Student: The site on this bacterial ABM domain-containing protein combines exposed methionine and phenylalanine side chains, backbone groups that can accept or donate hydrogen bonds, and charges of both signs. How does an 80-residue minibinder suit all of them at once?

The target is: MYGLIGKMTATPGQRGALTAILLENLGTMPGCLSYIVSHDPADDDAVWVTEVWTDEAAHRASLQVPEVKAAIRQAMQLMATFADATVTTPVGGIGFR

The starting binder is: SNELPFTWDGEDYTIEVVKKSENTSELILRDKDGKAIPQIIVRKDPEGYSFIRQLADLFANPDGLSSDEIYNQLFDLVNQ

Modelled complex:
Amino acid sequence: MYGLIGKMTATPGQRGALTAILLENLGTMPGCLSYIVSHDPADDDAVWVTEVWTDEAAHRASLQVPEVKAAIRQAMQLMATFADATVTTPVGGIGFR
Amino acid sequence: SNELPFTWDGEDYTIEVVKKSENTSELILRDKDGKAIPQIIVRKDPEGYSFIRQLADLFANPDGLSSDEIYNQLFDLVNQ
Repeated sequence: MYGLIGKMTATPGQRGALTAILLENLGTMPGCLSYIVSHDPADDDAVWVTEVWTDEAAHRASLQVPEVKAAIRQAMQLMATFADATVTTPVGGIGFR
Repeated sequence: SNELPFTWDGEDYTIEVVKKSENTSELILRDKDGKAIPQIIVRKDPEGYSFIRQLADLFANPDGLSSDEIYNQLFDLVNQ
């Protein structure tokens, strides 16, 4: 399994719109086992994204899906900072698809 | 040059690399209209290079630059 944990900071007032874009196309990403978007309670502009994939290749392939590219383009217009994602190796848990 | 022009999803972009300190660079992504979108600080260490790889994977395009081409060019700009 291949994991990503990252933080994105939206431009002021745009966190809700950014969240909606991130959630729009989740059902069409083969190999995505978990994709959780969370609001940061200490920063009204920040979201956290926690991802689990079957492998790194599935994640890389998802970045070439046209609907995912469209979502990324829209998200970039709402971001103040582009967050560095931490790569993890998930070993287990509940809530996987 | 301190810029990497590329195409992605049918649009033109540039990444400008600006030295911030001995050990850090800033990457400035600009869209087709020249608008700077995000501000990114990259360290000259394994975590910073892993982040450059993630950016390269994101912006790779069959009709443009490959992930390896983007990675190698950004790595060189960060380390020049």

Tutor: Comparing variants shows which chemistry matters where. However plausible they look, all the structures and binding effects here are predictions, not measurements. Each step makes substitutions in the working design, the best binder so far, and only an improvement is carried forward.

Student: What do W8→D, in the binder's first strand, and Q54→L, in its first helix, do?

Tutor: Predicted affinity decreases. Tryptophan lies across target K69, I72, R73 and M76, whereas aspartate offers only a salt bridge to R73. Leucine trades a hydrogen bond to the backbone of target A85 for contact with L63, and the binder shifts. Losing the broad ring probably costs something, but either substitution could be responsible.

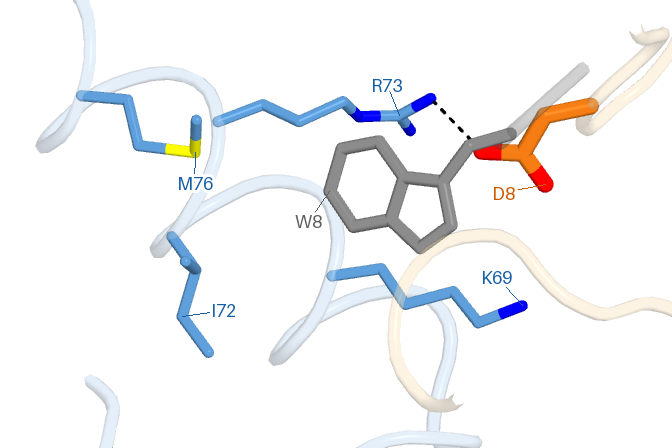
W8→D beside target K69, I72, R73 and M76, with the old side chain gray, the new one orange and target residues blue. Each close-up shows one of several predicted models, with close polar atoms joined by dashes; the text follows the consensus of the predictions, so the two can differ.

Student: And P38→M in the fourth strand, with D57→Q in the helix?

Tutor: The score is essentially unchanged. Methionine keeps proline's contacts with target T81 and F82 and also reaches M76 and M79. Glutamine replaces an acid near target E56 with a hydrogen bond, but gives up the salt bridge to R60. Gains and losses may cancel.

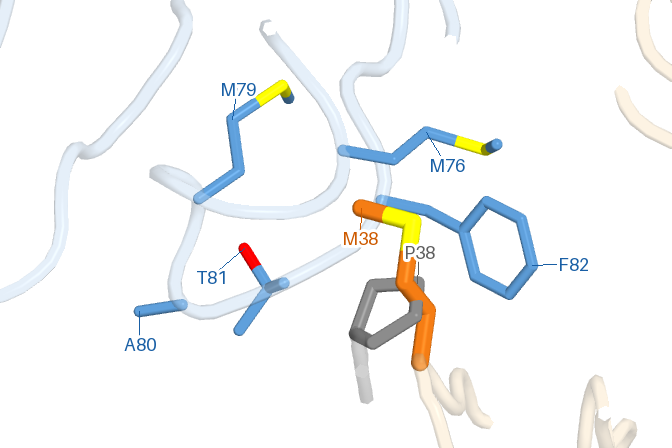
P38→M with target M76, M79, T81 and F82.

Student: How about Q54→K with P62→S, in the loop after the helix?

Tutor: The pair is predicted to impair binding severely. Originally, glutamine bonds to target A85 and proline grazes Q64. The variant cannot be placed reliably on the target, so there are no new contacts to explain the result.

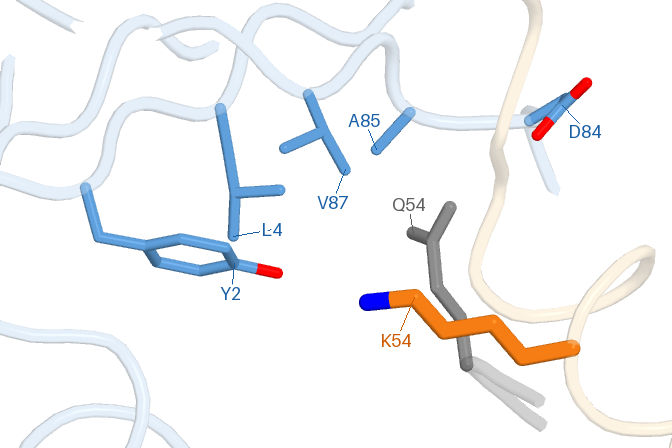
Q54→K laid onto the earlier pose, near target Y2, L4, D84, A85 and V87.

Student: What about Q39→S alone, in the fourth strand?

Tutor: The modelled interface improves, and this becomes the working design. Glutamine only skims the target loop, while serine's backbone hydrogen-bonds to the backbones of target A80 and F82. Binder P38 also gains contact with target M76 and M79. Serine seems to let the strand settle against the loop.

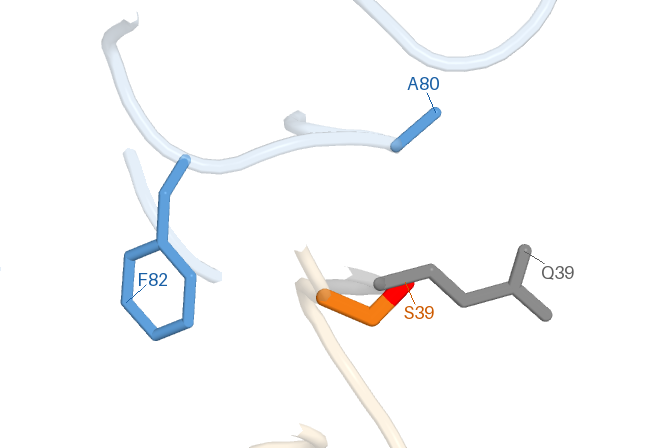
Q39→S with target A80 and F82.

Student: Next, L27→E in the third strand, with Q54→F?

Tutor: That variant is inferior by the score. Position 27 has no stable contact with the target either way. Phenylalanine loses glutamine's hold on target A85 without finding a partner, and binder P38 leaves target T81 and F82. The new charge might also disturb the binder's own fold.

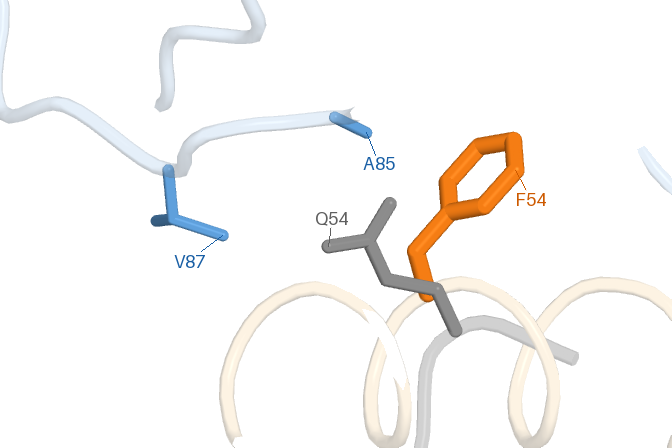
Q54→F with target A85 and V87.

Student: What happens with two acids, Q54→D and P62→D?

Tutor: They are expected to hurt. D54 leaves target A85 for a salt bridge with R60, and D62 loses proline's faint touch on target Q64. Binder R53 also ends up near target R60, where repulsion may offset the new bridge.

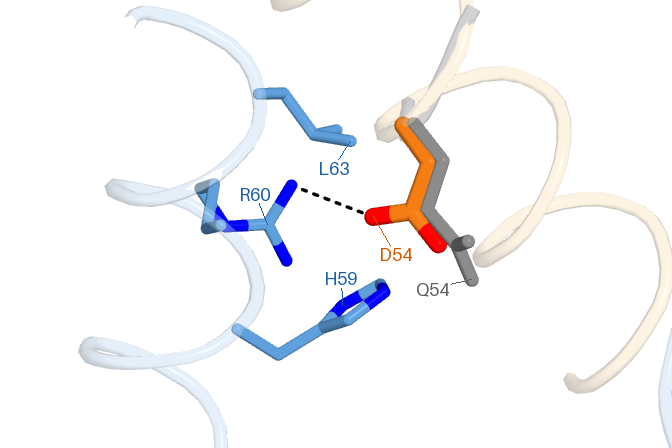
Q54→D near target H59, R60 and L63, with the old binder laid onto the new pose.

Student: And S39→R?

Tutor: Predicted affinity decreases. The backbone bonds to target A80 and F82 survive, while binder Q54 loses its packing against target A85 and binder L58 gains target L63. These changes do not clearly explain the decline.

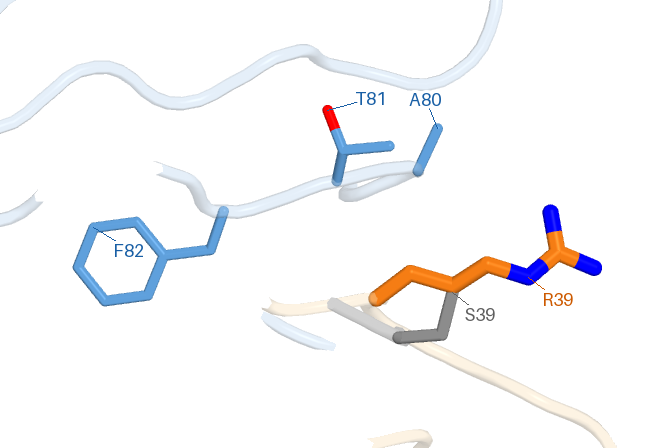
S39→R with target A80, T81 and F82.

Student: What of E47→K and F51→Q, both in the helix?

Tutor: Together they are predicted to improve binding, and both join the working design. Target D84 previously faces a like-charged glutamate and a nonpolar ring. Now it receives a salt bridge from lysine and a hydrogen bond from glutamine. Both plausibly suit a carboxylate better, though their shares cannot be separated.

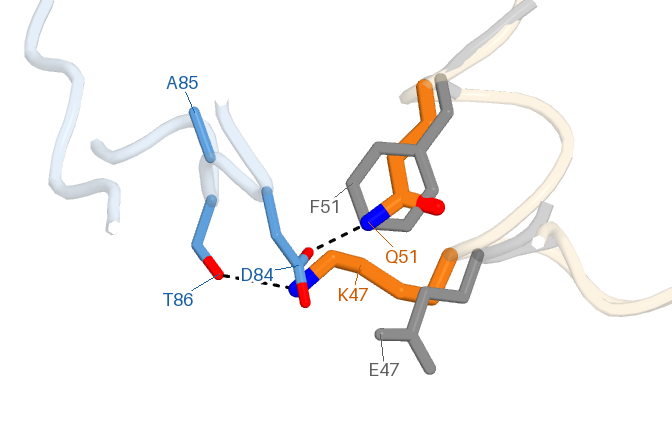
F51→Q and E47→K with target D84, A85 and T86.

Student: Then I37→L in the fourth strand, with N61→D in the loop?

Tutor: Predicted affinity increases, so the working design takes both. Aspartate turns a glancing contact with target K69 into a salt bridge. Leucine touches target M76 less than isoleucine does, but binder Y13 now meets M76, and binder K35 hydrogen-bonds to target Q77. The gain could come from the charge pair, the repacking or both.

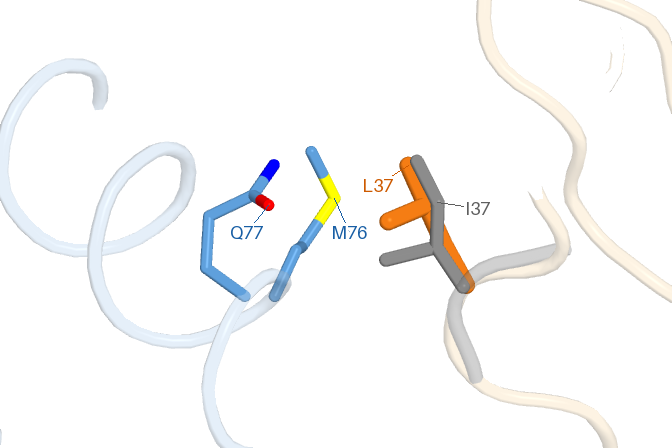
I37→L with target M76 and Q77.

Student: How do W8→V and, in the adjoining loop, D9→E fare?

Tutor: The modelled interface deteriorates sharply. Tryptophan's spread over the target helix disappears, as do aspartate's contacts with target K69 and R73, salt bridge included. Neither replacement holds steadily to anything. Valine is probably too short to cover that surface, and retaining a negative charge next door does not rescue it.

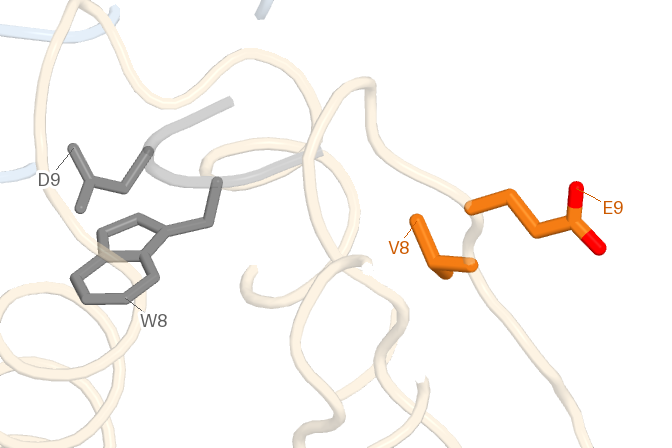
W8→V and D9→E, with the old binder laid onto the new pose.

Student: What about S39→T with its strand neighbor I40→N?

Tutor: This combination is expected to hurt. Threonine keeps the backbone bond to target F82 but loses the one to A80. Asparagine still touches F82 and bonds to its backbone, yet binder L58 parts from that residue. A polar amide may suit the ring's surroundings less well than isoleucine, though threonine could share the blame.

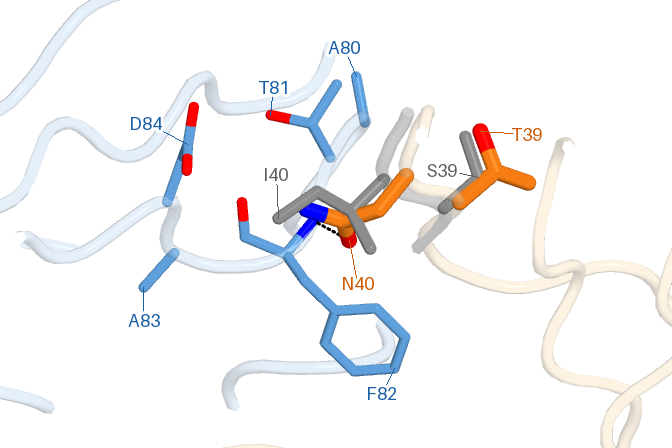
S39→T and I40→N with target A80 through D84.

Student: And D57→L by itself?

Tutor: Predicted affinity stays about level. Leucine still rests against target R60, shedding both the salt bridge to it and the like-charge approach to target E56, which may balance. Binder Q54 also loses its hydrogen bond to target A85, suggesting that bond is dispensable here.

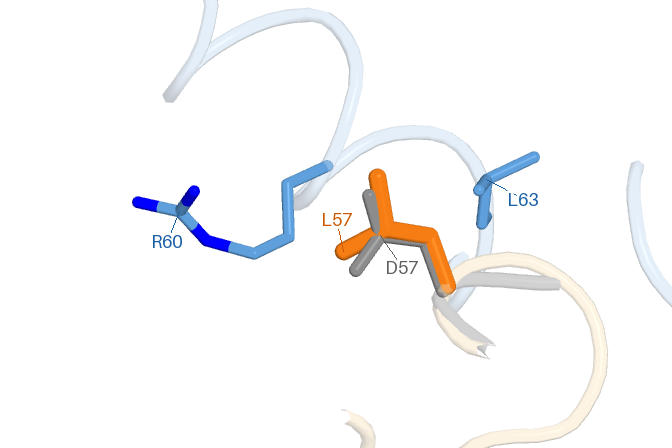
D57→L with target R60 and L63.

Student: What do two aromatics do, L37→Y and Q54→F?

Tutor: The result is far inferior by the score. Tyrosine sits more firmly on target M76, and phenylalanine exchanges glutamine's hydrogen bond for packing against target L4, H59 and A85. However, binder L29 and P38 lose target M76, and binder S39 loses its bond to target A80. The rings may gain their contacts by displacing more useful ones.

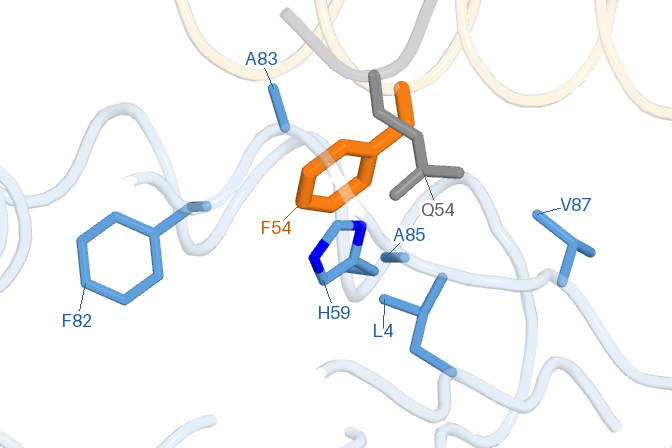
Q54→F with target L4, H59, F82 and A85.

Student: How about D9→N with Q54→I?

Tutor: There is little predicted difference. Asparagine loses the salt bridge to target R73 but keeps the packing and backbone hydrogen bond. Isoleucine gives up glutamine's bond and only brushes target L4, A85 and V87. Apparently neither original side chain is indispensable.

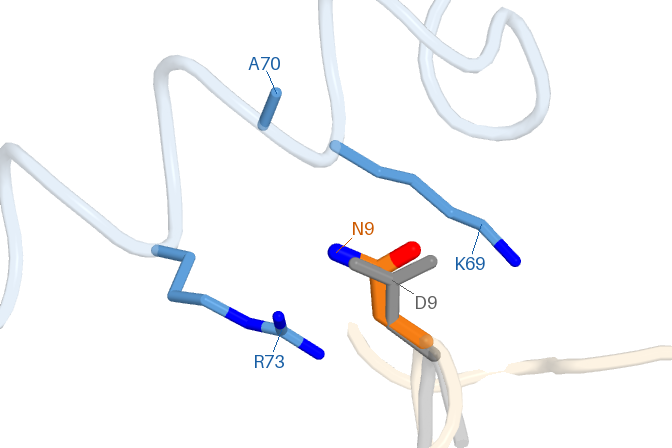
D9→N with target K69, A70 and R73.

Student: And S39→Y?

Tutor: The modelled interface is about as good as before. Tyrosine preserves the backbone bonds to target A80 and F82 and adds packing against A80 and T81. A large residue can evidently fit, so size alone cannot explain serine's advantage over glutamine and arginine.

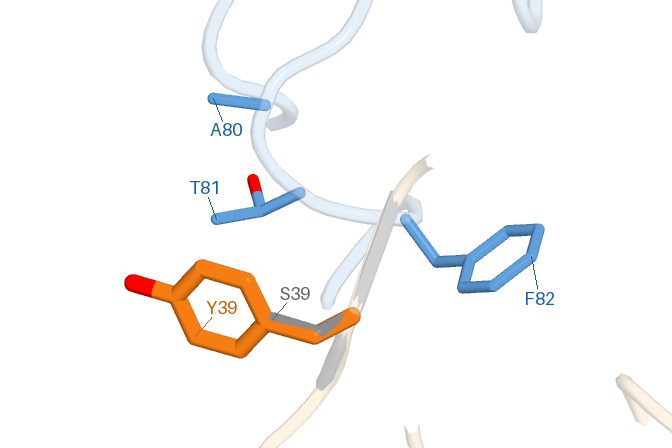
S39→Y with target A80, T81 and F82.

Student: What does P38→S do?

Tutor: It is predicted to impair binding. Proline covers target M76, M79, T81 and F82. Serine keeps only the F82 packing, adding hydrogen bonds to the A80 and T81 backbone, while binder S39 loses its bond to target F82. The new polar contacts seem a poor exchange for the nonpolar fit.

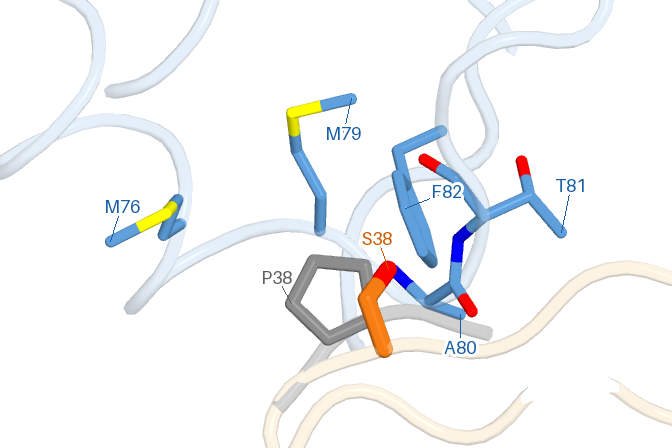
P38→S with target M76 and M79 through F82.

Student: Then Q51→K with P62→Q?

Tutor: The score hardly moves. K51 replaces glutamine's hydrogen bond to target D84 with a salt bridge, but binder K47 loses its own bridge and its bond to target T86. One lysine seems merely to relieve the other. Position 62 goes from marginal contact to nothing steady.

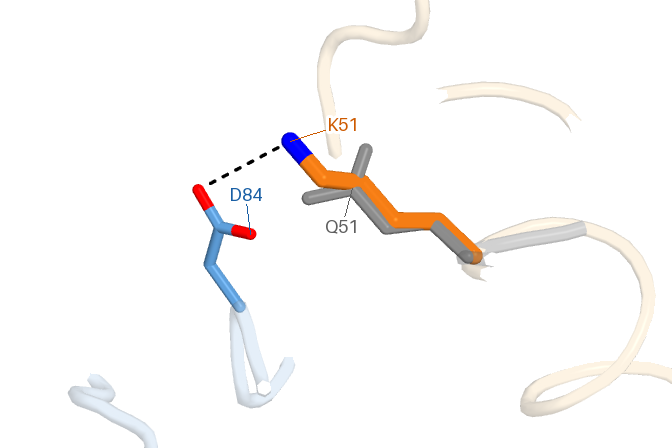
Q51→K with target D84.

Student: What about L29→M, in the third strand?

Tutor: It is expected to be neutral. Both side chains lie against target M76 and F82, so either nonpolar residue appears to serve.

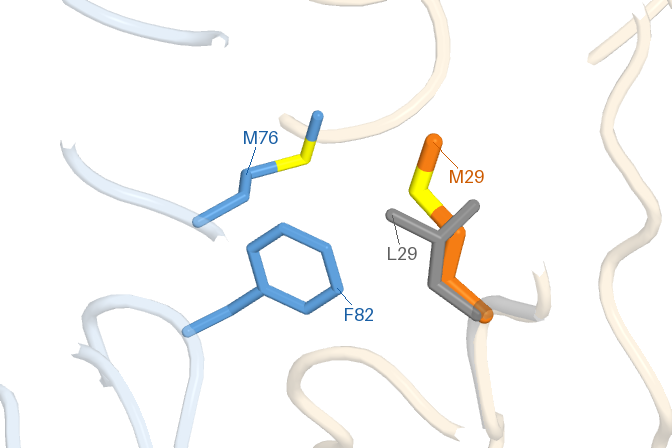
L29→M with target M76 and F82.

Student: And P38→W with D57→W?

Tutor: Predicted affinity decreases steeply. W38 retains target M76, M79 and F82 but loses T81. W57 lies against target E56 and R60 and makes a backbone bond to Q64, without aspartate's salt bridge. Binder L29, K35 and K47 lose target F82, Q77 and T86, respectively. The added bulk may strain the wider fit.

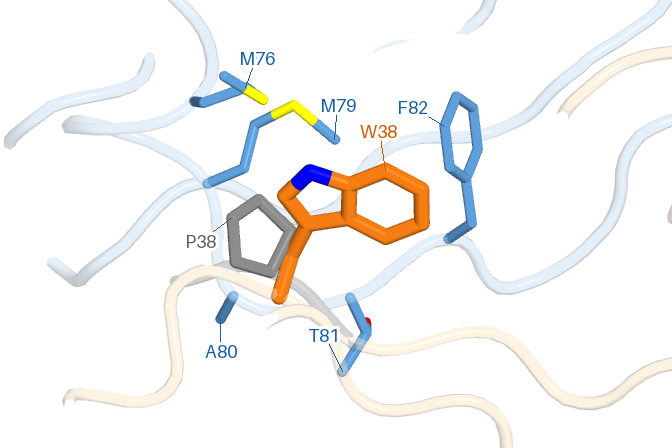
P38→W with target M76 and M79 through F82.

Student: Which design ranks highest overall?

Tutor: The one carrying Q39→S, E47→K, F51→Q, I37→L and N61→D. It is far superior to the start by the score, and its interface is predicted with confidence.

Its sequence is: SNELPFTWDGEDYTIEVVKKSENTSELILRDKDGKALPSIIVRKDPKGYSQIRQLADLFADPDGLSSDEIYNQLFDLVNQ

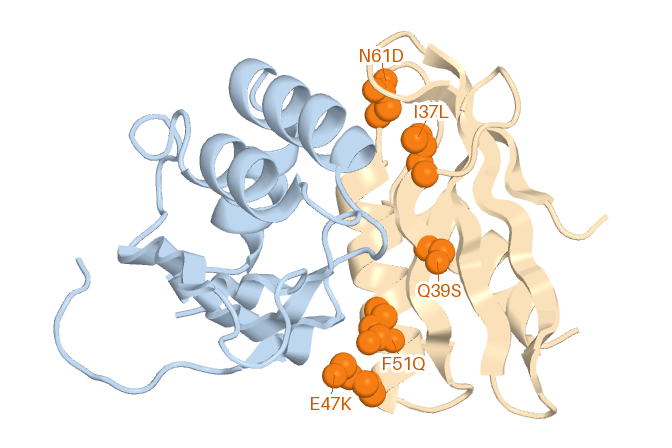
The final complex, with the target pale blue, the binder pale orange and side chains that differ from the start as orange spheres.

Student: So what does this target want from a binder?

Tutor: The predictions favor nonpolar cover over target I72, M76 and F82. The binder supplies a broad ring at W8, leucine or methionine at 29 and proline at 38, where methionine also appears tolerable, supported by Y13, I40, L55, L58 and F59. Beside that patch, they favor backbone pairing from binder position 39 to target A80 and F82, with serine or tyrosine.

Around the edge, they favor complementary polar groups: binder K47 and Q51 facing target D84, and binder D61 facing target K69. The charges at binder positions 9 and 57 appear optional. Glutamine is the safest choice at 54, with isoleucine tolerated, although every substitution there comes paired with another.

They disfavor serine at 38 and arginine at 39, along with combinations that shrink W8, make 40 polar, or crowd large rings into 37 and 54 or 38 and 57. An added contact is best judged alongside whatever it displaces.